# Substitutions in an antibody Fv against ribosomal protein eS17

The target was small ribosomal subunit protein eS17 from Thermofilaceae.

Target sequence: MGNVRTKLVKRTAKMLIEKFGDSFTTDFEYNKQKVAELIDVPSKKLRNLIAGYATRQVKRKKIIEAQISLRQEIPTTDEEEYIRQIEGV

Starting Fv, with the heavy and light chains each numbered sequentially: VH: QVQLVQSGAEVKKPGSSVKVSCKASGYNFDIGSISWVRQAPGQGLEWIGGIIILFDAINYNAKFQGRVTITVDKSTTTAYMELSSLRSEDTAVYFCARLPKKDSRGSDGVWGQGTTVTVSS VL: DIQMTQSPSSLSASVGDRVTITCKASQSISSYLAWYQQKPGKAPKFLIYAASSRASGVPDRFSGSGSGTDFTLTISSLQPEDFATYFCQQYYSKPYTFGQGTKLEIK

Co-folded model of the target and the binder:
Amino acid sequence: MGNVRTKLVKRTAKMLIEKFGDSFTTDFEYNKQKVAELIDVPSKKLRNLIAGYATRQVKRKKIIEAQISLRQEIPTTDEEEYIRQIEGV
Amino acid sequence: QVQLVQSGAEVKKPGSSVKVSCKASGYNFDIGSISWVRQAPGQGLEWIGGIIILFDAINYNAKFQGRVTITVDKSTTTAYMELSSLRSEDTAVYFCARLPKKDSRGSDGVWGQGTTVTVSS
Amino acid sequence: DIQMTQSPSSLSASVGDRVTITCKASQSISSYLAWYQQKPGKAPKFLIYAASSRASGVPDRFSGSGSGTDFTLTISSLQPEDFATYFCQQYYSKPYTFGQGTKLEIK
Repeated sequence: MGNVRTKLVKRTAKMLIEKFGDSFTTDFEYNKQKVAELIDVPSKKLRNLIAGYATRQVKRKKIIEAQISLRQEIPTTDEEEYIRQIEGV
Repeated sequence: QVQLVQSGAEVKKPGSSVKVSCKASGYNFDIGSISWVRQAPGQGLEWIGGIIILFDAINYNAKFQGRVTITVDKSTTTAYMELSSLRSEDTAVYFCARLPKKDSRGSDGVWGQGTTVTVSS
Repeated sequence: DIQMTQSPSSLSASVGDRVTITCKASQSISSYLAWYQQKPGKAPKFLIYAASSRASGVPDRFSGSGSGTDFTLTISSLQPEDFATYFCQQYYSKPYTFGQGTKLEIK
């Protein structure tokens, strides 16, 4: 039960970010509302889990984008080391 | 625009089954829900059941449990409701609809045009 | 199951009148109440959700109020197209249930 729900939550959140990515932010409460607007969810618990995972994915994406943007100002020889650091997150 | 289009009227004998279709368009069917509601002549509305499609979460009104089956075909964006062991009191107009949901304020509340099912001996 | 009871069962009124229809739930449904308008031979038309929020395209003359067990639909100035049957519906818990309807007729 837990492993099936965890996979469902992750798959649903990834689908929502893929289809509606601009609708999600780093604000969990906002994303909670957005999930309920975009899909019908059978329970509040499942909605909250989906929103939580989506929030973490948006936060991770923004961290990665900021690190890549900073790397564009760095010489080529340092680029591979920088990318390895952000891939470890 | 959001639209639900149902199959045509049916005349059935007692003891038989009926399967009503509901073709959805104008929105993402897979992430939505469909409810089935009926209305006997001159009577009020009665919720039969519904499905939250993405999660395959099906709920039936206990009154119809064991006689009703709700299914979907995602490839044709069509929902189905089958009612078996028909009786004269099952004579009604059957609607598919997108009903309001508890955690969302964004439901537009769209109904199909209705399918008349007449059960007579 | 949550029973929804509407009052009155029928009502006669004239164009321009203010009309009030009530809906009482057998237990608290918070604000998870919808109102519908239905004309003969037609599907119900969505009017109000969350007790007081108008659905898209619904005229200002329709307003809803209430929470808990007691709810009201008000039509502030009746128009000819408003003569219909009105239903409330709770969506607090399954099975979803409807009021028995209020038929609004021309006086």

All structures and effects on binding described here were computed rather than measured, and reflect how a structure prediction model judged the interface.

1. Heavy I52M, in CDR-H2, was predicted to be deleterious relative to the starting design. Heavy Ile52 had rested against Asp40 and Pro42 in a target loop, whereas the methionine variant could not be placed reliably. A compact, branched side chain may suit this loop better than a longer, more flexible one. Isoleucine was kept.

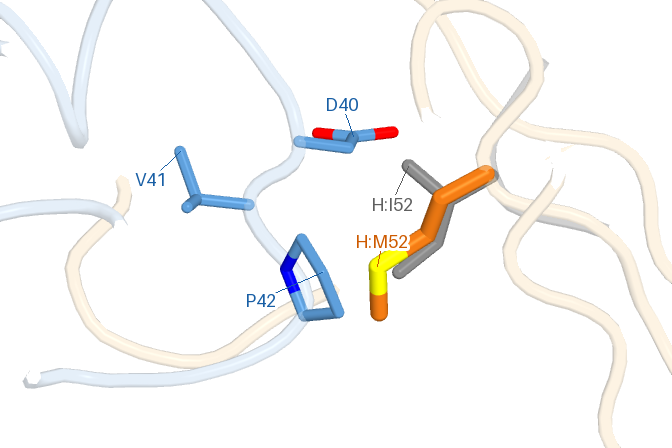
Heavy I52M beside target Asp40, Val41 and Pro42, with the old side chain in gray, the new one in orange and the target residues in blue. Dashes in these pictures mark polar contacts in a single prediction; the text follows the consensus of the predictions, so the two can differ.

2. Heavy F55S, also in CDR-H2, underperformed the starting design in silico by a wide margin. Heavy Phe55 had covered a hydrophobic patch formed by the target's helical residues Leu8, Leu46 and Ile50 and its loop residues Ile39, Val41 and Pro42. With serine, no dependable binding arrangement emerged. A small polar side chain probably could not replace the ring's broad nonpolar surface.

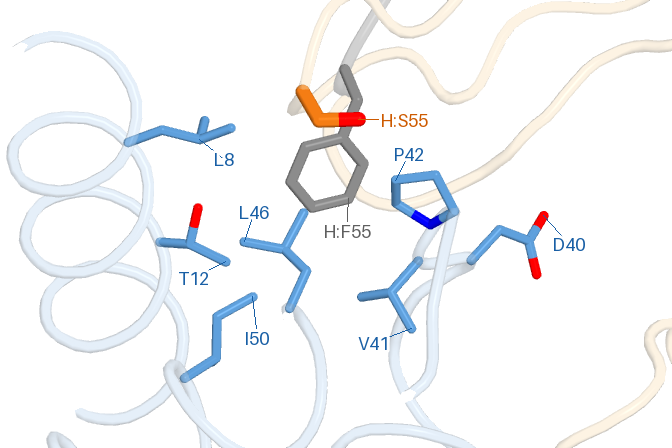
Heavy F55S among target residues including Leu8, Val41, Pro42, Leu46 and Ile50.

3. Heavy F55Y was computed to be strongly unfavorable compared with the starting design. Tyrosine preserved the ring that had lain against the target's hydrophobic patch but added a hydroxyl, which needs room and is costly to bury. That may have been the difficulty, although the modelled complex was too uncertain to show the new contacts. The starting design remained the best so far.

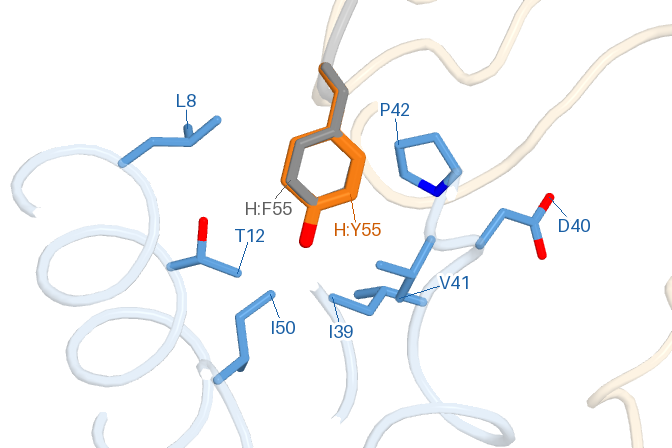
Heavy F55Y laid onto the earlier design's pose, near target Leu8, Thr12, Ile39, Val41 and Pro42.

4. Heavy S33D/L54E/F55V was predicted to be highly deleterious relative to the starting design. In CDR-H1, heavy Ser33 had hydrogen-bonded to target Asp40. In CDR-H2, heavy Leu54 had grazed target Thr12, Met15 and Ile39, and heavy Phe55 had occupied the hydrophobic patch. The variant had no trustworthy placement and was dropped. Repulsion from target Asp40, a charge beside nonpolar residues and the loss of the ring were all plausible causes, but their effects could not be separated.

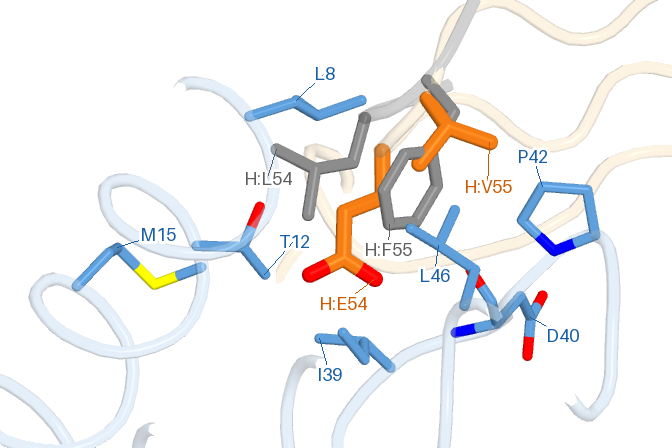
Heavy L54E/F55V laid onto the earlier design's pose, near target Leu8, Thr12, Met15, Ile39 and Pro42.

5. Heavy L54Y outperformed the starting design in silico by a wide margin. Where leucine had only brushed the target, heavy Tyr54 packed against the helical residues Thr12 and Met15 and the loop residue Ile39. The larger, flatter side chain apparently filled space that leucine had left open, turning a marginal contact into a substantial one. This variant became the best design so far.

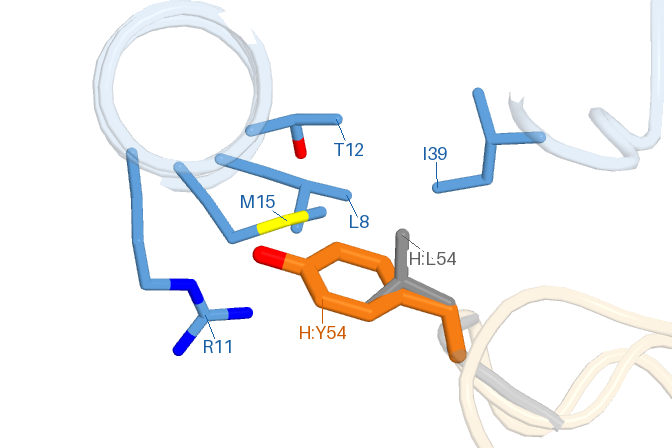
Heavy L54Y with target Leu8, Arg11, Thr12, Met15 and Ile39.

6. Heavy I31Y, in CDR-H1, was predicted to be beneficial when added to that design. Heavy Ile31 had contacted target Phe20 and Ile39 and formed a backbone-to-backbone hydrogen bond with target Asp40. Tyrosine retained these interactions, extended the packing to target Met15 and Lys19, and hydrogen-bonded to that lysine. The gain probably came from the ring reaching across both the loop and the neighboring helical surface. Heavy Tyr31 was carried forward with heavy Tyr54.

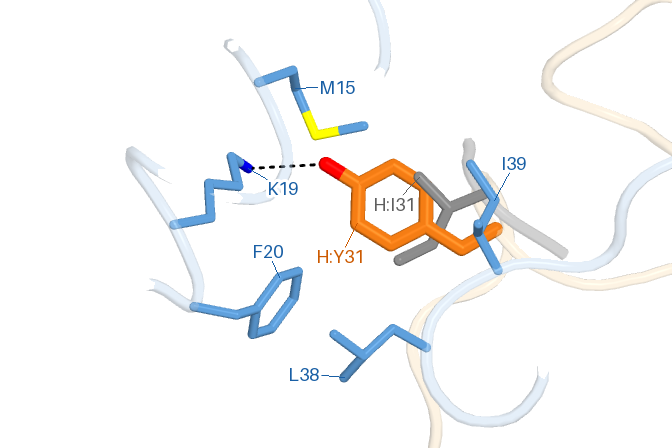
Heavy I31Y with target Met15, Lys19, Phe20, Leu38 and Ile39.

7. Heavy Y31R was computed to be very unfavorable against the best design so far. The tyrosine had lain against target Met15, Lys19, Phe20 and Ile39, and with arginine the model found no convincing complex. Arginine has ample length, but its positive charge was probably a poor match for a largely nonpolar surface bordered by a lysine. Tyrosine stayed.

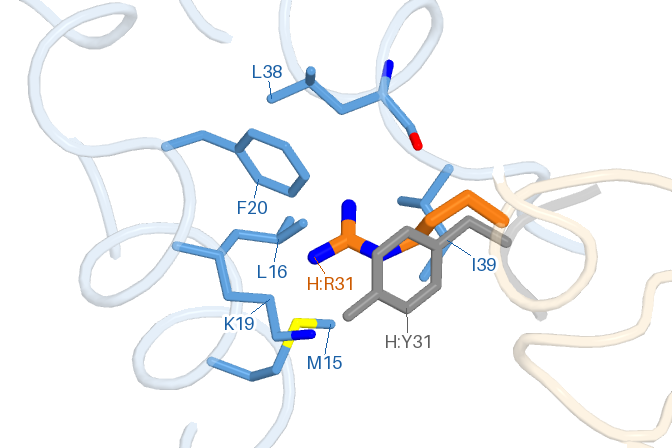
Heavy Y31R laid onto the earlier design's pose, near target Met15, Lys19, Phe20 and Ile39.

8. Heavy K101T, in CDR-H3, was predicted to be roughly neutral. Heavy Lys101 had packed against target Asp40 and formed a salt bridge with it, whereas threonine made no consistent contact with the target. The contacts alone did not explain why this loss cost so little. One possibility is that the attraction between the charges barely repaid the cost of removing water from them. The best design so far kept its lysine.

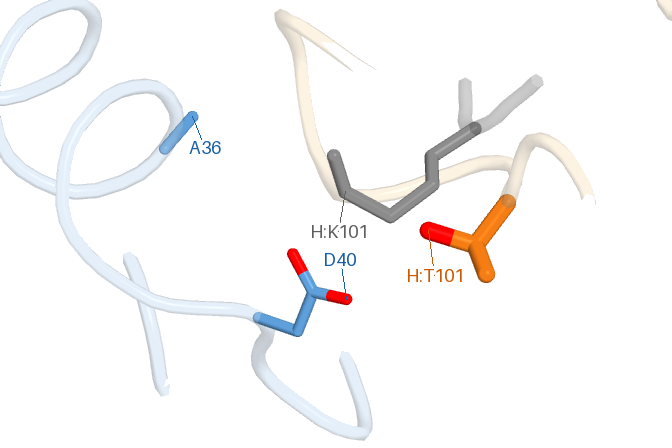
Heavy K101T with target Ala36 and Asp40.

9. Heavy F55L greatly underperformed the best design so far in silico. In that design, heavy Phe55 touched target Leu8, Leu46 and the loop from Ile39 to Pro42. The leucine variant could not be positioned with confidence and was set aside. Because leucine is also hydrophobic, the result suggested that the site depended on the size and flat shape of the ring as well as its nonpolar character.

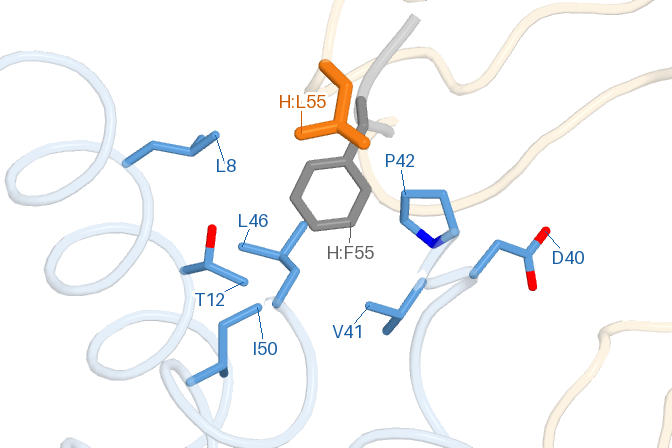
Heavy F55L among target residues including Leu8, Val41, Pro42 and Leu46.

10. Heavy Y54K was predicted to be strongly deleterious. The tyrosine ring had covered target Thr12, Met15 and Ile39, and the lysine variant gave no reliable structure from which to read new contacts. A thin, flexible, charged side chain was presumably a poor replacement for a broad ring on this mostly nonpolar surface. Heavy Tyr54 was retained.

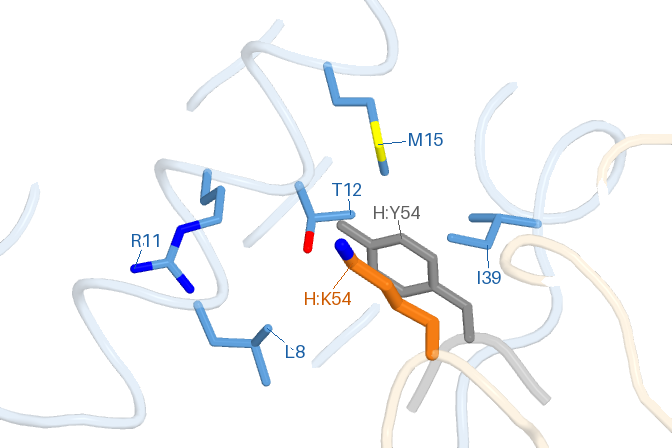
Heavy Y54K with target Leu8, Arg11, Thr12, Met15 and Ile39.

11. Heavy F55Y, now made alongside heavy Tyr31 and Tyr54, was computed to be unfavorable against the best design so far. This time the complex could be modelled. Tyrosine kept the contacts with target Leu8, Val41, Pro42 and Leu46 and formed a hydrogen bond to target Thr12. However, it no longer packed against target Ile39 or Asp40, and heavy Ala57 lost its contact with target Pro42. Accommodating the hydroxyl seemed to cost more in packing than the hydrogen bond returned, and phenylalanine stayed.

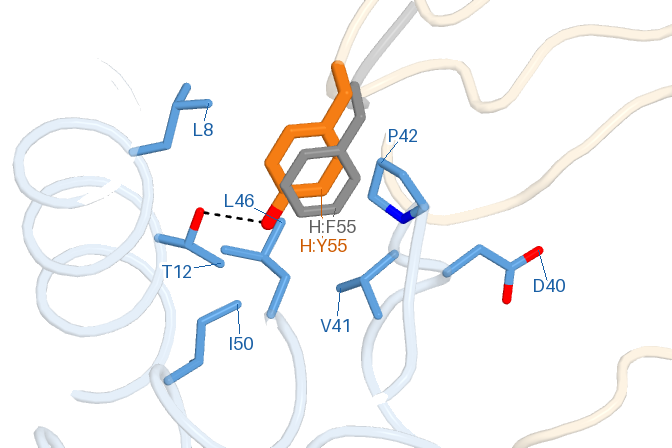
Heavy F55Y among target residues including Leu8, Thr12, Val41, Pro42 and Leu46.

12. Heavy Y31F/S33R/G106K outperformed the best design so far in silico. Heavy Phe31 gave up the hydrogen bond to target Lys19 but preserved the ring's packing and the backbone bond to target Asp40. Heavy Arg33 kept its own backbone bond and packing with that aspartate, and replaced serine's side-chain hydrogen bond with a salt bridge. In CDR-H3, heavy Lys106 paired with target Glu37, where glycine had made no lasting contact. Nearby, heavy Asp103 gained packing against target Ala36, and heavy Arg105 against target Gln33. Better pairing with the target's acidic residues was a plausible explanation, although no single substitution could be credited. All three were carried forward.

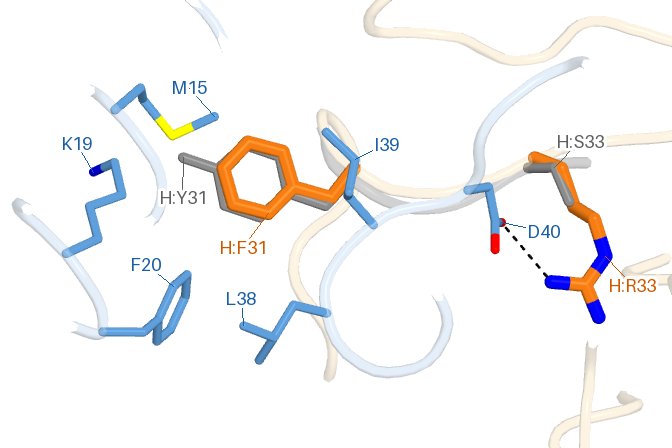
Heavy Y31F/S33R with target Met15, Lys19, Phe20, Leu38, Ile39 and Asp40.

13. Heavy F31S was computed to be highly unfavorable relative to this new design. Phenylalanine had spanned target Met15, Lys19, Phe20 and Ile39, and the serine variant had no well-defined placement. Serine could in principle still make the backbone hydrogen bond to target Asp40, so the missing nonpolar bulk was the likelier cause. The substitution was discarded.

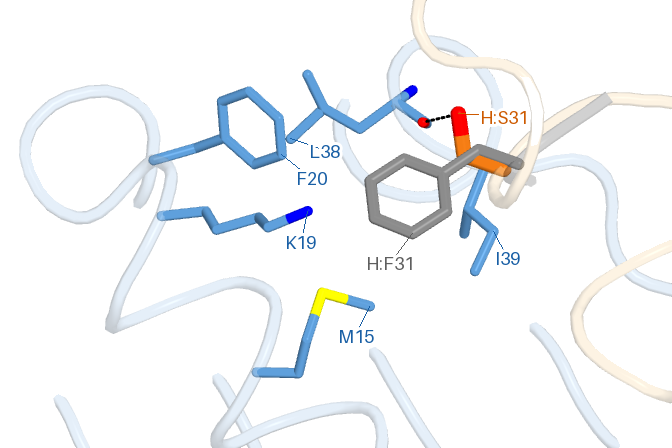
Heavy F31S with target Met15, Lys19, Phe20, Leu38 and Ile39.

14. Heavy R33G/I52T/D103R was predicted to be deleterious. Heavy Gly33 held only the backbone hydrogen bond to target Asp40, losing the salt bridge and packing. Heavy Thr52 still touched target Asp40 and Pro42, and heavy Phe55 picked up a contact with that aspartate. In CDR-H3, heavy Asp103 had touched target Ala36 and formed a salt bridge with target Arg47, whereas arginine lay against target Ser43, Lys44 and Arg47. The lost charge pairs and a positive charge beside basic residues may both have contributed, but the variant isolated neither. None of the substitutions was kept.

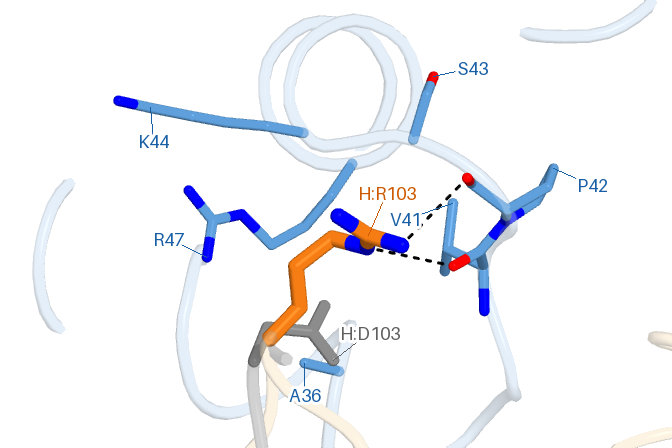
Heavy D103R among target residues including Ala36, Ser43, Lys44 and Arg47.

15. Heavy F31I, which restored the starting residue, underperformed the best design so far in silico. Isoleucine maintained the contacts with target Phe20 and Ile39 and the backbone bond to target Asp40, but did not reach target Met15 or Lys19. Heavy Lys101 gained a hydrogen bond to the backbone of target Ile39, evidently without making up the difference. As in variant 6, the comparison pointed to the value of an aromatic ring's reach, and phenylalanine was retained.

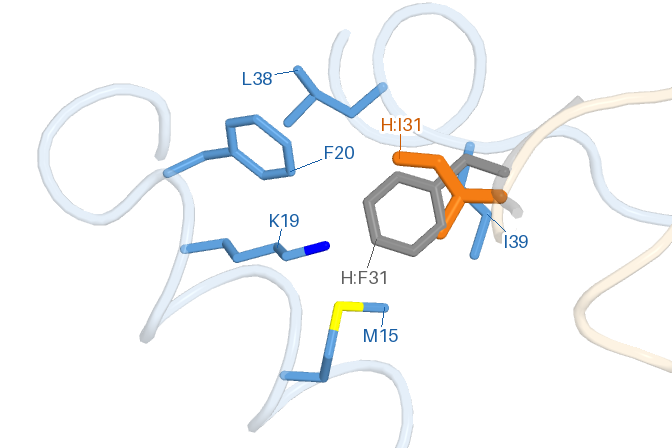
Heavy F31I with target Met15, Lys19, Phe20, Leu38 and Ile39.

16. Heavy Y54L/D103L together with light S93N was computed to be unfavorable. Heavy Leu54 touched target Ile39 but lost tyrosine's contacts with target Thr12 and Met15. Heavy Leu103 lay against target Ser43 and Lys44, giving up the contact with target Ala36 and the salt bridge to target Arg47. Light residue 93, in CDR-L3, had no persistent target contact as either serine or asparagine. The heavy-chain changes were therefore the likelier causes, in unknown proportion, and the variant was not kept.

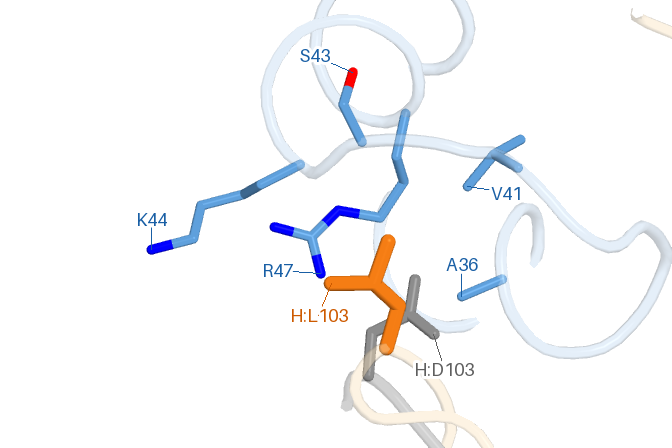
Heavy D103L with target Ala36, Val41, Ser43, Lys44 and Arg47.

17. Heavy F55I was predicted to be severely deleterious relative to the best design so far. Phenylalanine had packed against target Leu8, Ile39, Val41, Pro42, Leu46 and Ile50, while isoleucine left the placement of the antibody uncertain. Like leucine, this smaller aliphatic side chain probably could not reproduce the fit of the ring.

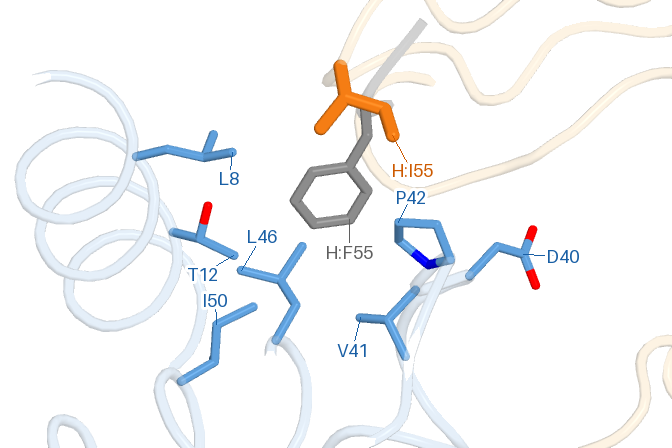
Heavy F55I among target residues including Leu8, Val41, Pro42, Leu46 and Ile50.

The best design overall was variant 12, which differed from the start by heavy I31F/S33R/L54Y/G106K. It far outperformed the starting design in silico, and its interface was predicted with confidence.

Final sequence: VH: QVQLVQSGAEVKKPGSSVKVSCKASGYNFDFGRISWVRQAPGQGLEWIGGIIIYFDAINYNAKFQGRVTITVDKSTTTAYMELSSLRSEDTAVYFCARLPKKDSRKSDGVWGQGTTVTVSS VL: DIQMTQSPSSLSASVGDRVTITCKASQSISSYLAWYQQKPGKAPKFLIYAASSRASGVPDRFSGSGSGTDFTLTISSLQPEDFATYFCQQYYSKPYTFGQGTKLEIK

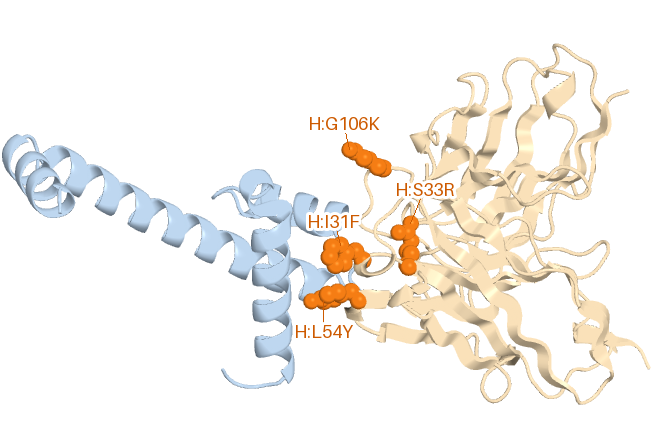
The whole final complex, with the target in pale blue, the binder in pale orange and the side chains that differ from the start as orange spheres.

Against this target, the predictions favored a heavy chain that gripped the loop from Ile39 to Pro42 and covered the adjoining helical surfaces with aromatic rings. The preferred residues were phenylalanine at heavy 55, where every replacement fared worse, tyrosine at heavy 54, and phenylalanine or tyrosine at heavy 31. Heavy Ile52 and Ala57 supported this cluster at target Pro42, while heavy residues 31 and 33 anchored target Asp40 through backbone hydrogen bonds.

Around that core, the predictions favored complementary charges: heavy Arg33 against target Asp40, heavy Lys106 against target Glu37, and heavy Asp103 against target Arg47. These positions were changed only in combinations, so their individual value was less certain, and the salt bridge from heavy Lys101 appeared dispensable where it was tested. The predictions argued against small, charged or aliphatic replacements for the rings, a hydroxyl on the ring at heavy 55, methionine at heavy 52 and, more tentatively, like charges facing target Asp40 or Arg47.